# Reading the interface of a minibinder against a DUF1934 protein

The target is a DUF1934 domain-containing protein from an unclassified Krampusvirus.

Target sequence: MQFNGKIDQLAFISHSEADTQKIKETLGLQNAEWTEDICVASGEVRGQTGTNKARLLFNYDMGIEVEILQYLEGPNYASNLHGQRICHYGIHATAGKEVPTFDAPIIQRVKTRSHTNEFLLKTGRRYQYTIYDTMLTLGVYTKVIERIEDGS

Starting minibinder: MSEEDRKKFIELKERLRALVNKVEARPGNKITEEDIKELREIIRKLAKIAQKNKEEILDEASEDDREYRKVNALLQKADKILEENGIEFESLLQ

Co-folded model of the target and the binder:
Amino acid sequence: MQFNGKIDQLAFISHSEADTQKIKETLGLQNAEWTEDICVASGEVRGQTGTNKARLLFNYDMGIEVEILQYLEGPNYASNLHGQRICHYGIHATAGKEVPTFDAPIIQRVKTRSHTNEFLLKTGRRYQYTIYDTMLTLGVYTKVIERIEDGS
Amino acid sequence: MSEEDRKKFIELKERLRALVNKVEARPGNKITEEDIKELREIIRKLAKIAQKNKEEILDEASEDDREYRKVNALLQKADKILEENGIEFESLLQ
């Protein structure tokens, strides 16, 4: 089956405010607008059931969704990476179509519980994030972002 | 969104950005009564367009979804400003 999704996210790992500022500066986005989302998600992380908490910063000015990902609590796939590096590229799965899969081990699969409040619409958007360990072949992890319904 | 709705949504986004930037440039992020009136007008108009176009906006990663998310980022800043000034965001939807 052909690819059912769009590569439309690039994510950088941050372990500190210094990392975050360096990423922004390197991209020329230090004065840009960044959306903050505090994301709590639960599922399987490196073979163990767990919950993690991350600070996500998003920017949309470069024609792709740029994410600065900082894990704050709990187990995760990326804390062992050097700060400022690309941790994953992301694919938003198309609603109603088959979700993309990859021939690589799943290193993290979590469902979100908390999201930044949406002010104009009460959409209730939740996501399942599946991280495939494609580091050996691609030099970066692969994230599939699937919109899910509450209670899934 | 129709071209008309998209153009208006983007114009309102730019008005919102300008207002947020103006307030953030002030010491203590002080917001005036005139600023609140403008913010309320912008928010109500954005909400009307968003509700009308909910299905298109919910099309994940579409152009309309991206514009909505950019507006939401600015509203997050506006909500923080309002909170710092003792104002509930929901009071502007009235």
């Amino acid at each position: 089956m052909q690819f059912n999704g769009k590569i439309d996210q690039l994510a950088f790992i941050s372990h500190s405010e210094a990392d975050t500022q360096k990423i922004k500066e390197t991209l020329g986005l230090q004065n840009a607008e960044w959306t903050e989302d505090i994301c709590v998600a639960s599922g399987e992380v490196r073979g163990q059931t767990g919950t993690n908490k991350a600070r996500l910063l998003f920017n949309y000015d470069m024609g792709i969704e740029v994410e600065i990902l900082q894990y704050l609590e709990g187990p995760n796939y990326a804390s062992n990476l050097h700060g400022q590096r690309i941790c994953h590229y992301g694919i938003h799965a198309t609603a109603g179509k088959e979700v993309p899969t990859f021939d690589a081990p799943i290193i993290q699969r979590v469902k979100t519980r908390s999201h930044t409040n949406e002010f104009l619409l009460k959409t209730g958007r939740r996501y399942q994030y599946t991280i495939y360990d494609t580091m050996l072949t691609l030099g970066v992890y692969t994230k599939v972002i699937e919109r899910i319904e509450d209670g899934s | 969104m129709s071209e008309e709705d998209r153009k208006k949504f983007i114009e309102l986004k730019e008005r919102l950005r300008a207002l947020v930037n103006k307030v953030e440039a002030r010491p203590g992020n002080k917001i005036t009564e005139e600023d609140i009136k403008e913010l309320r007008e912008i928010i109500r108009k954005l909400a009307k367009i968003a509700q009308k176009n909910k299905e298109e906006i919910l099309d994940e990663a579409s152009e309309d979804d991206r514009e909505y998310r950019k507006v939401n980022a600015l509203l997050q800043k506006a909500d923080k400003i309002l909170e710092e000034n003792g104002i509930e965001f929901e009071s502007l939807l009235q």

All structures and binding effects described here come from prediction, and none has been measured.

## Helices 1 to 3 around target Glu33 and Tyr60

The first mutant combines Q51F and K70L. Binder Gln51, in helix 2, only grazes target Leu120 and Leu121, while Lys70, in helix 3, lies against target Tyr60. Predicted affinity falls sharply, so the starting design remains the incumbent. No reliable bound structure emerges, leaving no way to tell which edit does the damage.

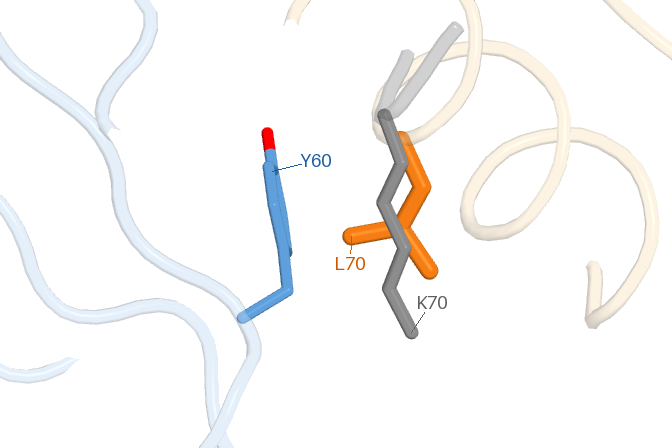
K70L is shown beside target Tyr60, with the old side chain in gray, the new one in orange and the target residue in blue. Throughout, dashed lines are the polar contacts of just the one model drawn; the text counts only contacts that most of the models share.

R17N replaces a helix 1 arginine that rests against target Glu33 and forms a salt bridge with it. The edit is computed to be strongly unfavorable, and again the binder cannot be placed with confidence. Asparagine is short and neutral, so it probably cannot stand in for the charge pair.

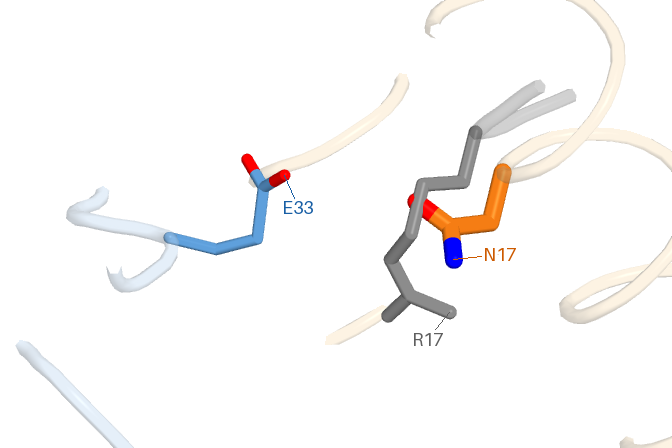
R17N is shown with target Glu33.

K77N changes a helix 3 lysine that only brushes the same target glutamate. Predicted affinity is essentially unchanged, and the edit is not kept. Asn77 is just as marginal a contact, suggesting that this lysine contributes little while binder Arg17 is present.

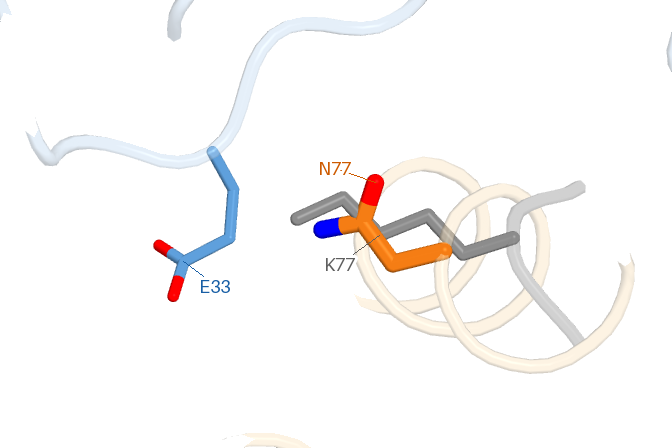
K77N is shown near target Glu33.

D65Y removes a helix 3 aspartate that is salt-bridged to target Arg125. Predicted affinity rises, and this mutant becomes the incumbent. Binder Tyr65 makes only light contact with target Tyr60, Glu65 and Arg125, but its neighbors adjust. Binder Leu58 meets target Leu121, binder Arg69 moves its hydrogen bond from target Tyr127 to Tyr60, and binder Tyr68 loses its bond to the target Leu121 backbone. The benefit may come from this resettling, since the tyrosine's own contacts do not explain it.

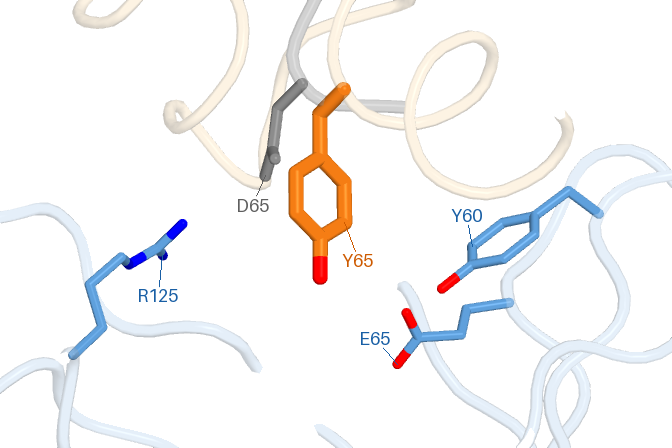
D65Y is shown among target Tyr60, Glu65 and Arg125.

R17Y puts an aromatic ring in place of the arginine paired with target Glu33. This is computed to be unfavorable. Tyr17 hardly reaches the glutamate, which pairs with binder Lys77 instead. Apparently neither the ring's bulk nor the substitute bridge makes up for the arginine.

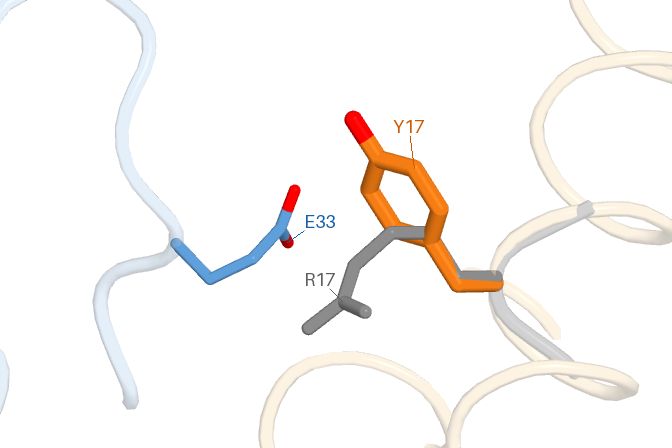
R17Y is shown with target Glu33.

## Around target Thr35, Phe119 and Leu120

N72I alters a helix 3 asparagine that sits loosely by target Thr35, Asn117 and Phe119. The edit is computed to be favorable and joins D65Y in the incumbent. Ile72 nestles against target Thr35 and Phe119, and a branched hydrocarbon likely suits their methyl group and aromatic ring better than an unpaired amide does. Binder Tyr65 and Tyr68 also gain hydrogen bonds to target Arg125 and Glu118, respectively, although some packing against target Leu120, Leu121 and Thr123 is lost.

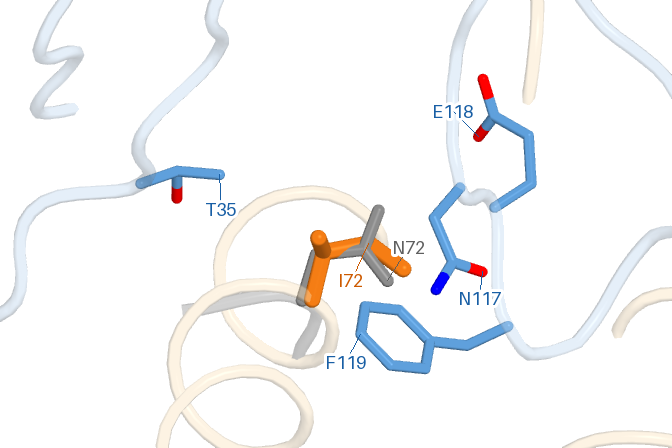
N72I is shown with target Thr35, Asn117, Glu118 and Phe119.

A47W and A73M together enlarge two binder alanines, Ala47 in helix 2 against target Leu120 and Ala73 in helix 3 against target Thr35. Predicted affinity falls steeply. Trp47 contacts target Leu120 and hydrogen-bonds to its backbone, and Met73 spreads across target Glu33, Trp34 and Thr35. However, the newly gained hydrogen bonds of binder Tyr65 and Tyr68 disappear, and binder Leu46 leaves target Leu120. Extra bulk at either site may disturb a close fit even while adding local contacts.

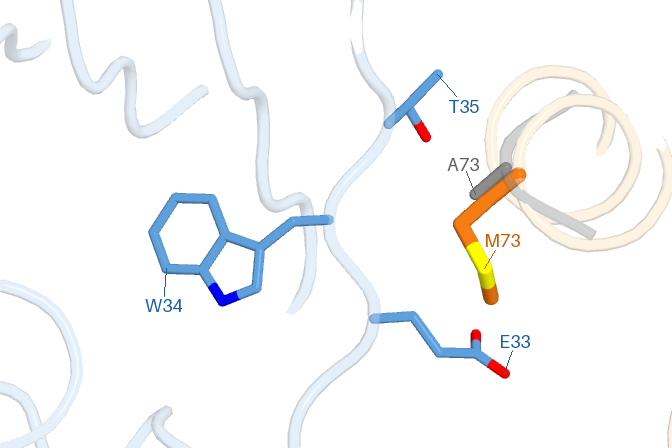
A73M is shown against target Glu33, Trp34 and Thr35.

The next mutant pairs R17Q, at the salt bridge to target Glu33, with F89V, where a helix 4 ring leans on target Phe119. The pair is computed to be unfavorable. Gln17 only skims target Glu33, which again turns to binder Lys77 and also loses touch with binder Leu74. Val89 makes no lasting contact. The missing charge, the missing ring or both could be responsible.

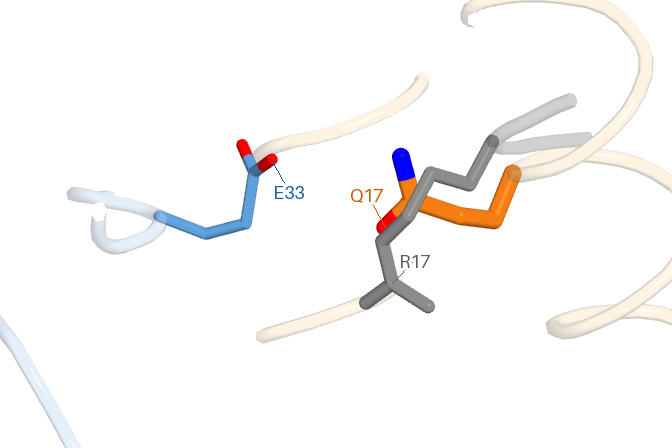
R17Q is shown with target Glu33.

## The binder loop and helix 3 near target His92 and Tyr60

E60G and R69M remove two charges at once. Binder Glu60, in the loop before helix 3, touches target His92, hydrogen-bonds to Tyr127 and pairs with Arg147. Binder Arg69, in helix 3, contacts and hydrogen-bonds to target Thr35 and Tyr60 and pairs with Asp37, but it also lies near the positive target Arg125. Predicted affinity rises, and both edits enter the incumbent.

Met69 keeps the backbone hydrogen bond to target Thr35 and fits against Thr35, Phe58 and Tyr60. Gly60 has little contact, but binder Glu55 takes over the bridge to target Arg147 and binder Ala61 reaches target Thr94. Plausibly, methionine relieves repulsion while suiting the aromatic patch, and glycine lets the loop relax. Their separate contributions are unknown.

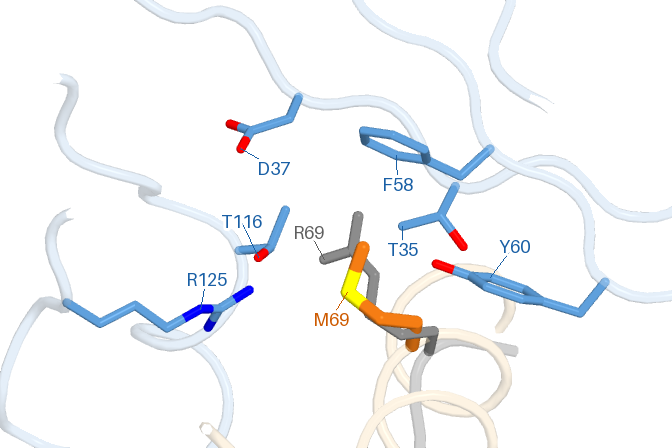
R69M is shown with target Thr35, Asp37, Phe58, Tyr60 and Arg125.

M69Q swaps the methionine lying on target Thr35, Phe58 and Tyr60 for a polar side chain of similar length. The edit is computed to be about neutral, and the incumbent keeps Met69. Gln69 gives up packing with target Thr35 and Phe58 but hydrogen-bonds to Tyr60 and Arg125. This looks like an even trade, and hints that being uncharged matters more here than being hydrophobic.

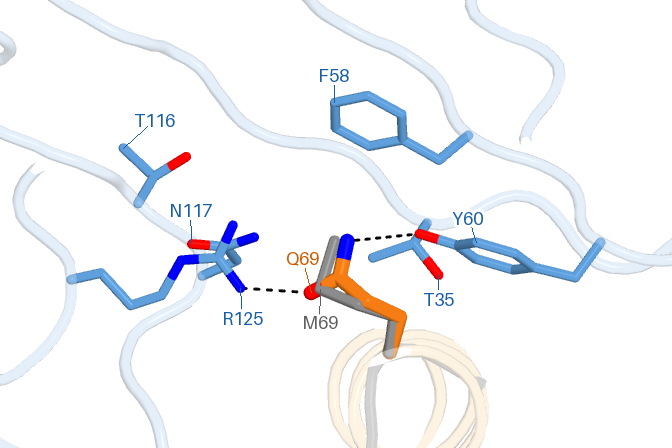
M69Q is shown with target Thr35, Phe58, Tyr60 and Arg125.

D59Y changes a loop aspartate at the fringe of target Ala93, Thr94 and Ala95, and it comes with A73P, at the alanine facing target Thr35. There is a large fall in predicted affinity. Tyr59 reaches target Ile148, Glu149 and the Asp150 backbone, while Pro73 meets target Glu33, Trp34 and Thr35. Meanwhile binder Ile72 loses target Phe119, and binder Gln76 loses its packing with target Glu36. Proline may distort helix 3, though the tyrosine could share the blame.

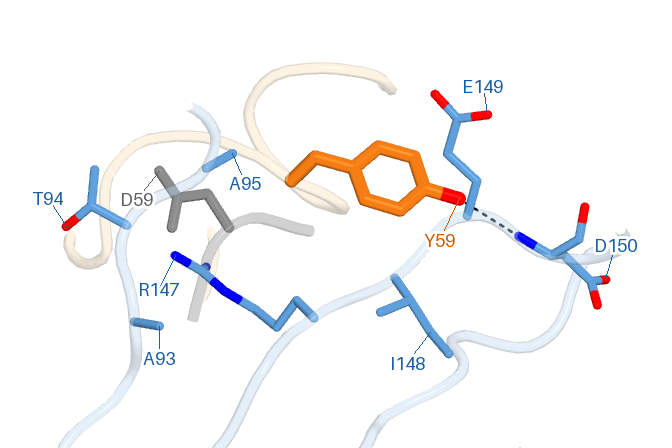
D59Y is shown with target Ala93 to Ala95 and Arg147 to Asp150.

A61E and K70Q alter the loop alanine resting on target His92 and Thr94 and the helix 3 lysine alongside target Tyr60. Predicted affinity falls. Both new residues keep the same partners, so the contacts offer no explanation. One possibility is electrostatic, since both edits make the binder more negative against a site with several acidic residues.

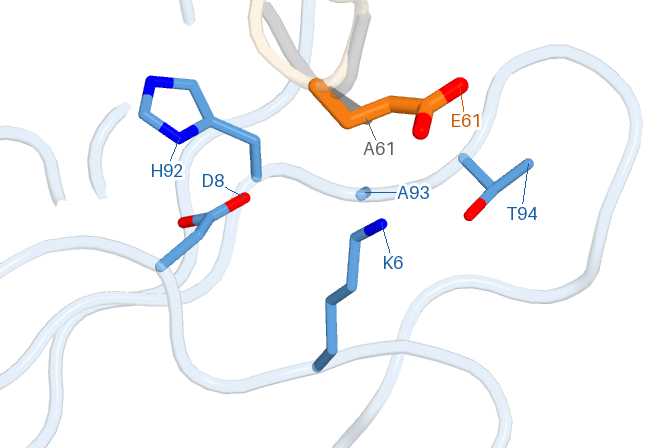
A61E is shown with target Lys6, Asp8, His92 and Thr94.

## Helices 3 and 4 along the target helix, and the loop at target Thr94

F89Y adds a hydroxyl to the helix 4 ring that touches target Phe119. Predicted affinity holds level, and Phe89 stays. Tyr89 preserves the packing and hydrogen-bonds to the target Phe119 backbone. The new bond may only repay the cost of taking the hydroxyl out of water.

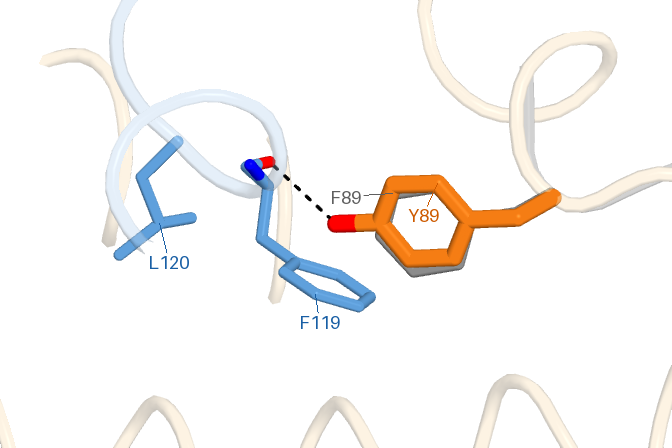
F89Y is shown beside target Phe119 and Leu120.

Y68N shrinks a helix 3 tyrosine that covers target Asn117 and Leu120 and bonds to the Asn117 backbone. The computed effect is roughly neutral, leaving the incumbent as it is. Asn68 retains only a faint contact with target Leu120, while binder Ala47 closes in on that leucine. The ring seems dispensable, perhaps because helix 2 compensates.

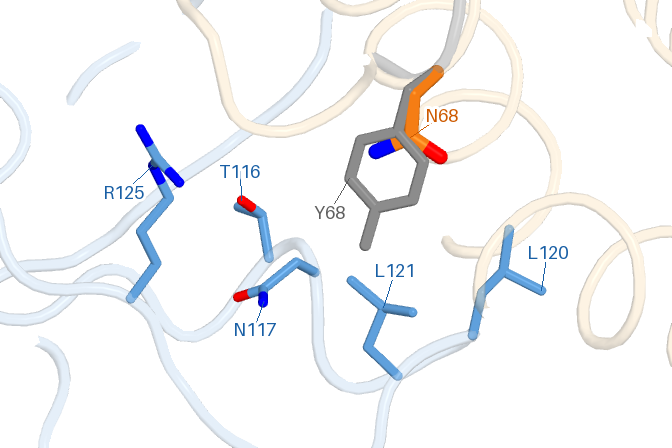
Y68N is shown with target Asn117, Leu120 and Leu121.

A73P now appears alone, replacing the alanine against target Thr35. It is computed to be unfavorable. Pro73 still touches that threonine, but binder Gln76 again loses its packing with target Glu36. Proline lacks the backbone NH that a helix uses for hydrogen bonding, so local distortion is a likely cause. The fall is smaller than with D59Y included, suggesting that the loop edit adds its own cost in that combination.

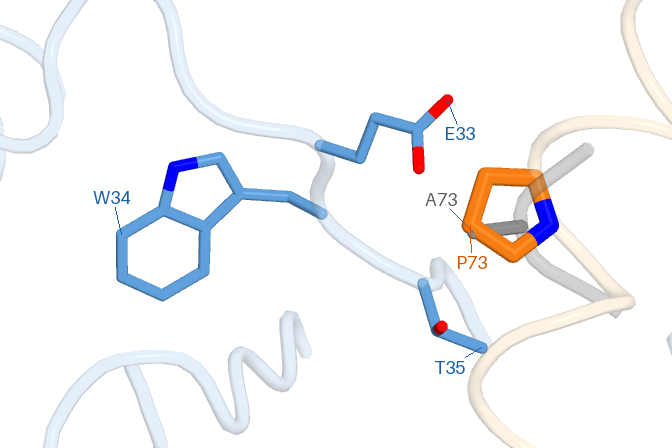
A73P is shown with target Glu33, Trp34 and Thr35.

R17Q returns, removing the bridge to target Glu33, this time with L75Y at a helix 3 leucine that contacts target Phe119 and Leu120. Predicted affinity falls. Gln17 scarcely meets target Glu33, and binder Lys77 steps in once more. Tyr75 keeps target Phe119 but not Leu120, and binder Asp79 loses its contact with Phe119. Tyrosine may fit poorly, but the loss of Arg17 could account for the result alone.

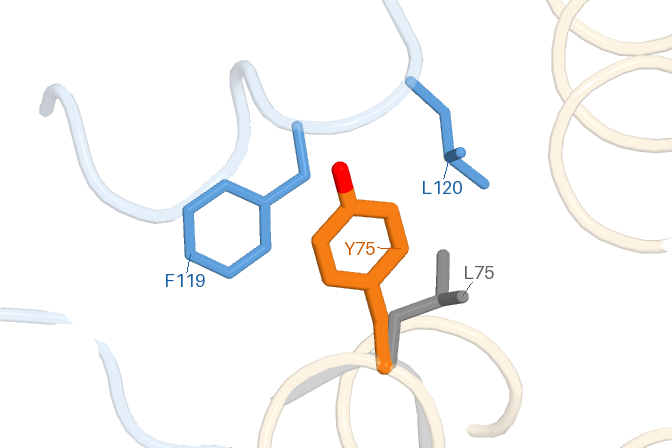
L75Y is shown beside target Phe119 and Leu120.

Y65I and Y68F replace two helix 3 tyrosines. Binder Tyr65 lightly borders target Tyr60, Glu65, His92, Arg125 and Tyr127, and binder Tyr68 lies over target Asn117 and Leu120. The mutant is computed to be highly unfavorable. The binder is modelled in a different position, with Ile65 on target Phe12 and Ile86, and Phe68 on target Met1, Ile86 and Tyr89. Because position 68 tolerates asparagine, Y65I is the likelier cause, though neither edit is tested alone.

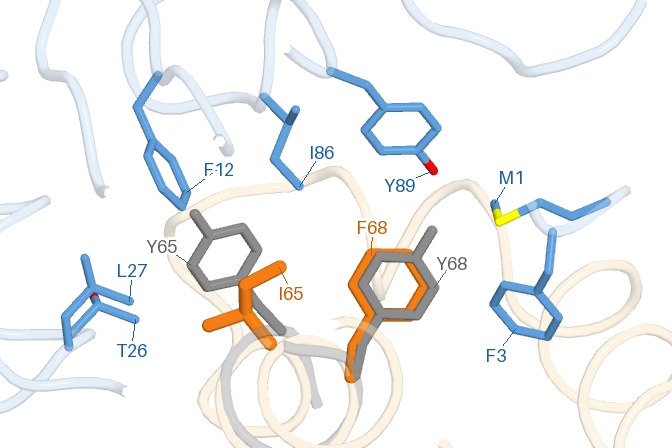
Y65I and Y68F are shown with the old binder laid onto the new pose, near target Met1, Phe12, Ile86 and Tyr89.

A47Q and A61K lengthen the helix 2 alanine just within reach of target Leu120 and the loop alanine on target His92 and Thr94. Predicted affinity falls. Gln47 settles against target Leu120, while Lys61 keeps the alanine's partners and adds a salt bridge to target Asp8 and a hydrogen bond to the His92 backbone. These gains do not explain the result. Immobilizing and desolvating long polar side chains may cost more than the contacts return.

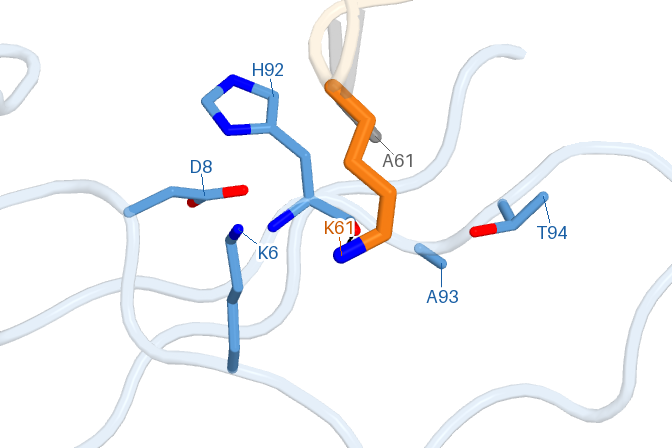
A61K is shown with target Lys6, Asp8, His92 and Thr94.

## The whole interface

The best design overall carries E60G, D65Y, R69M and N72I. Its predicted affinity is far above that of the start, and its interface is modelled with confidence.

Final minibinder: MSEEDRKKFIELKERLRALVNKVEARPGNKITEEDIKELREIIRKLAKIAQKNKEEILDGASEDYREYMKVIALLQKADKILEENGIEFESLLQ

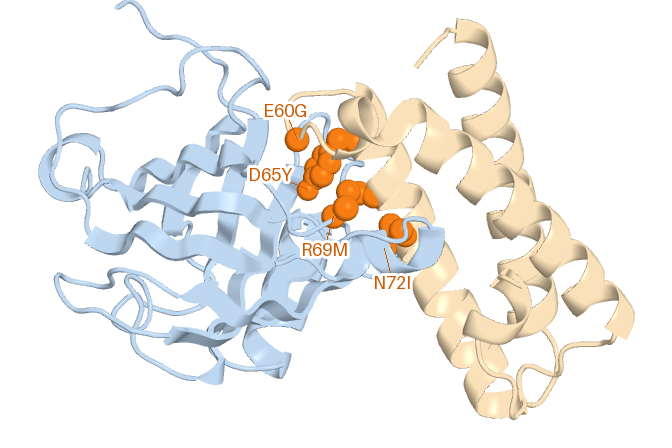
The final complex is shown with the target in pale blue, the binder in pale orange and the side chains that differ from the start as orange spheres.

The predictions favor a binder whose helix 3 lays nonpolar side chains across the target, with Ile72 between target Thr35 and Phe119, and Leu75 on target Phe119 and Leu120. Binder Leu46, Ala50 and Leu58 extend that cover over target Leu120 and Leu121, though they are never edited. Tyrosine is preferred to aspartate at binder position 65. Position 69 does equally well with uncharged methionine or glutamine, both alongside Gly60, and position 89 accepts phenylalanine or tyrosine against target Phe119.

Among polar contacts, the best supported is binder Arg17 with target Glu33, since every mutant lacking it loses predicted affinity. Binder Glu55 with target Arg147, and binder Gln76 with the target Glu36 backbone, are also present but untested.

The predictions argue against proline at binder position 73. From combined edits only, they also favor keeping alanine at 47 and 61, avoiding bulk at 73, and retaining Lys70 beside target Tyr60. Extra hydrogen bonds and salt bridges do not reliably raise predicted affinity on this surface, which appears to reward a close fit that leaves neighboring contacts in place.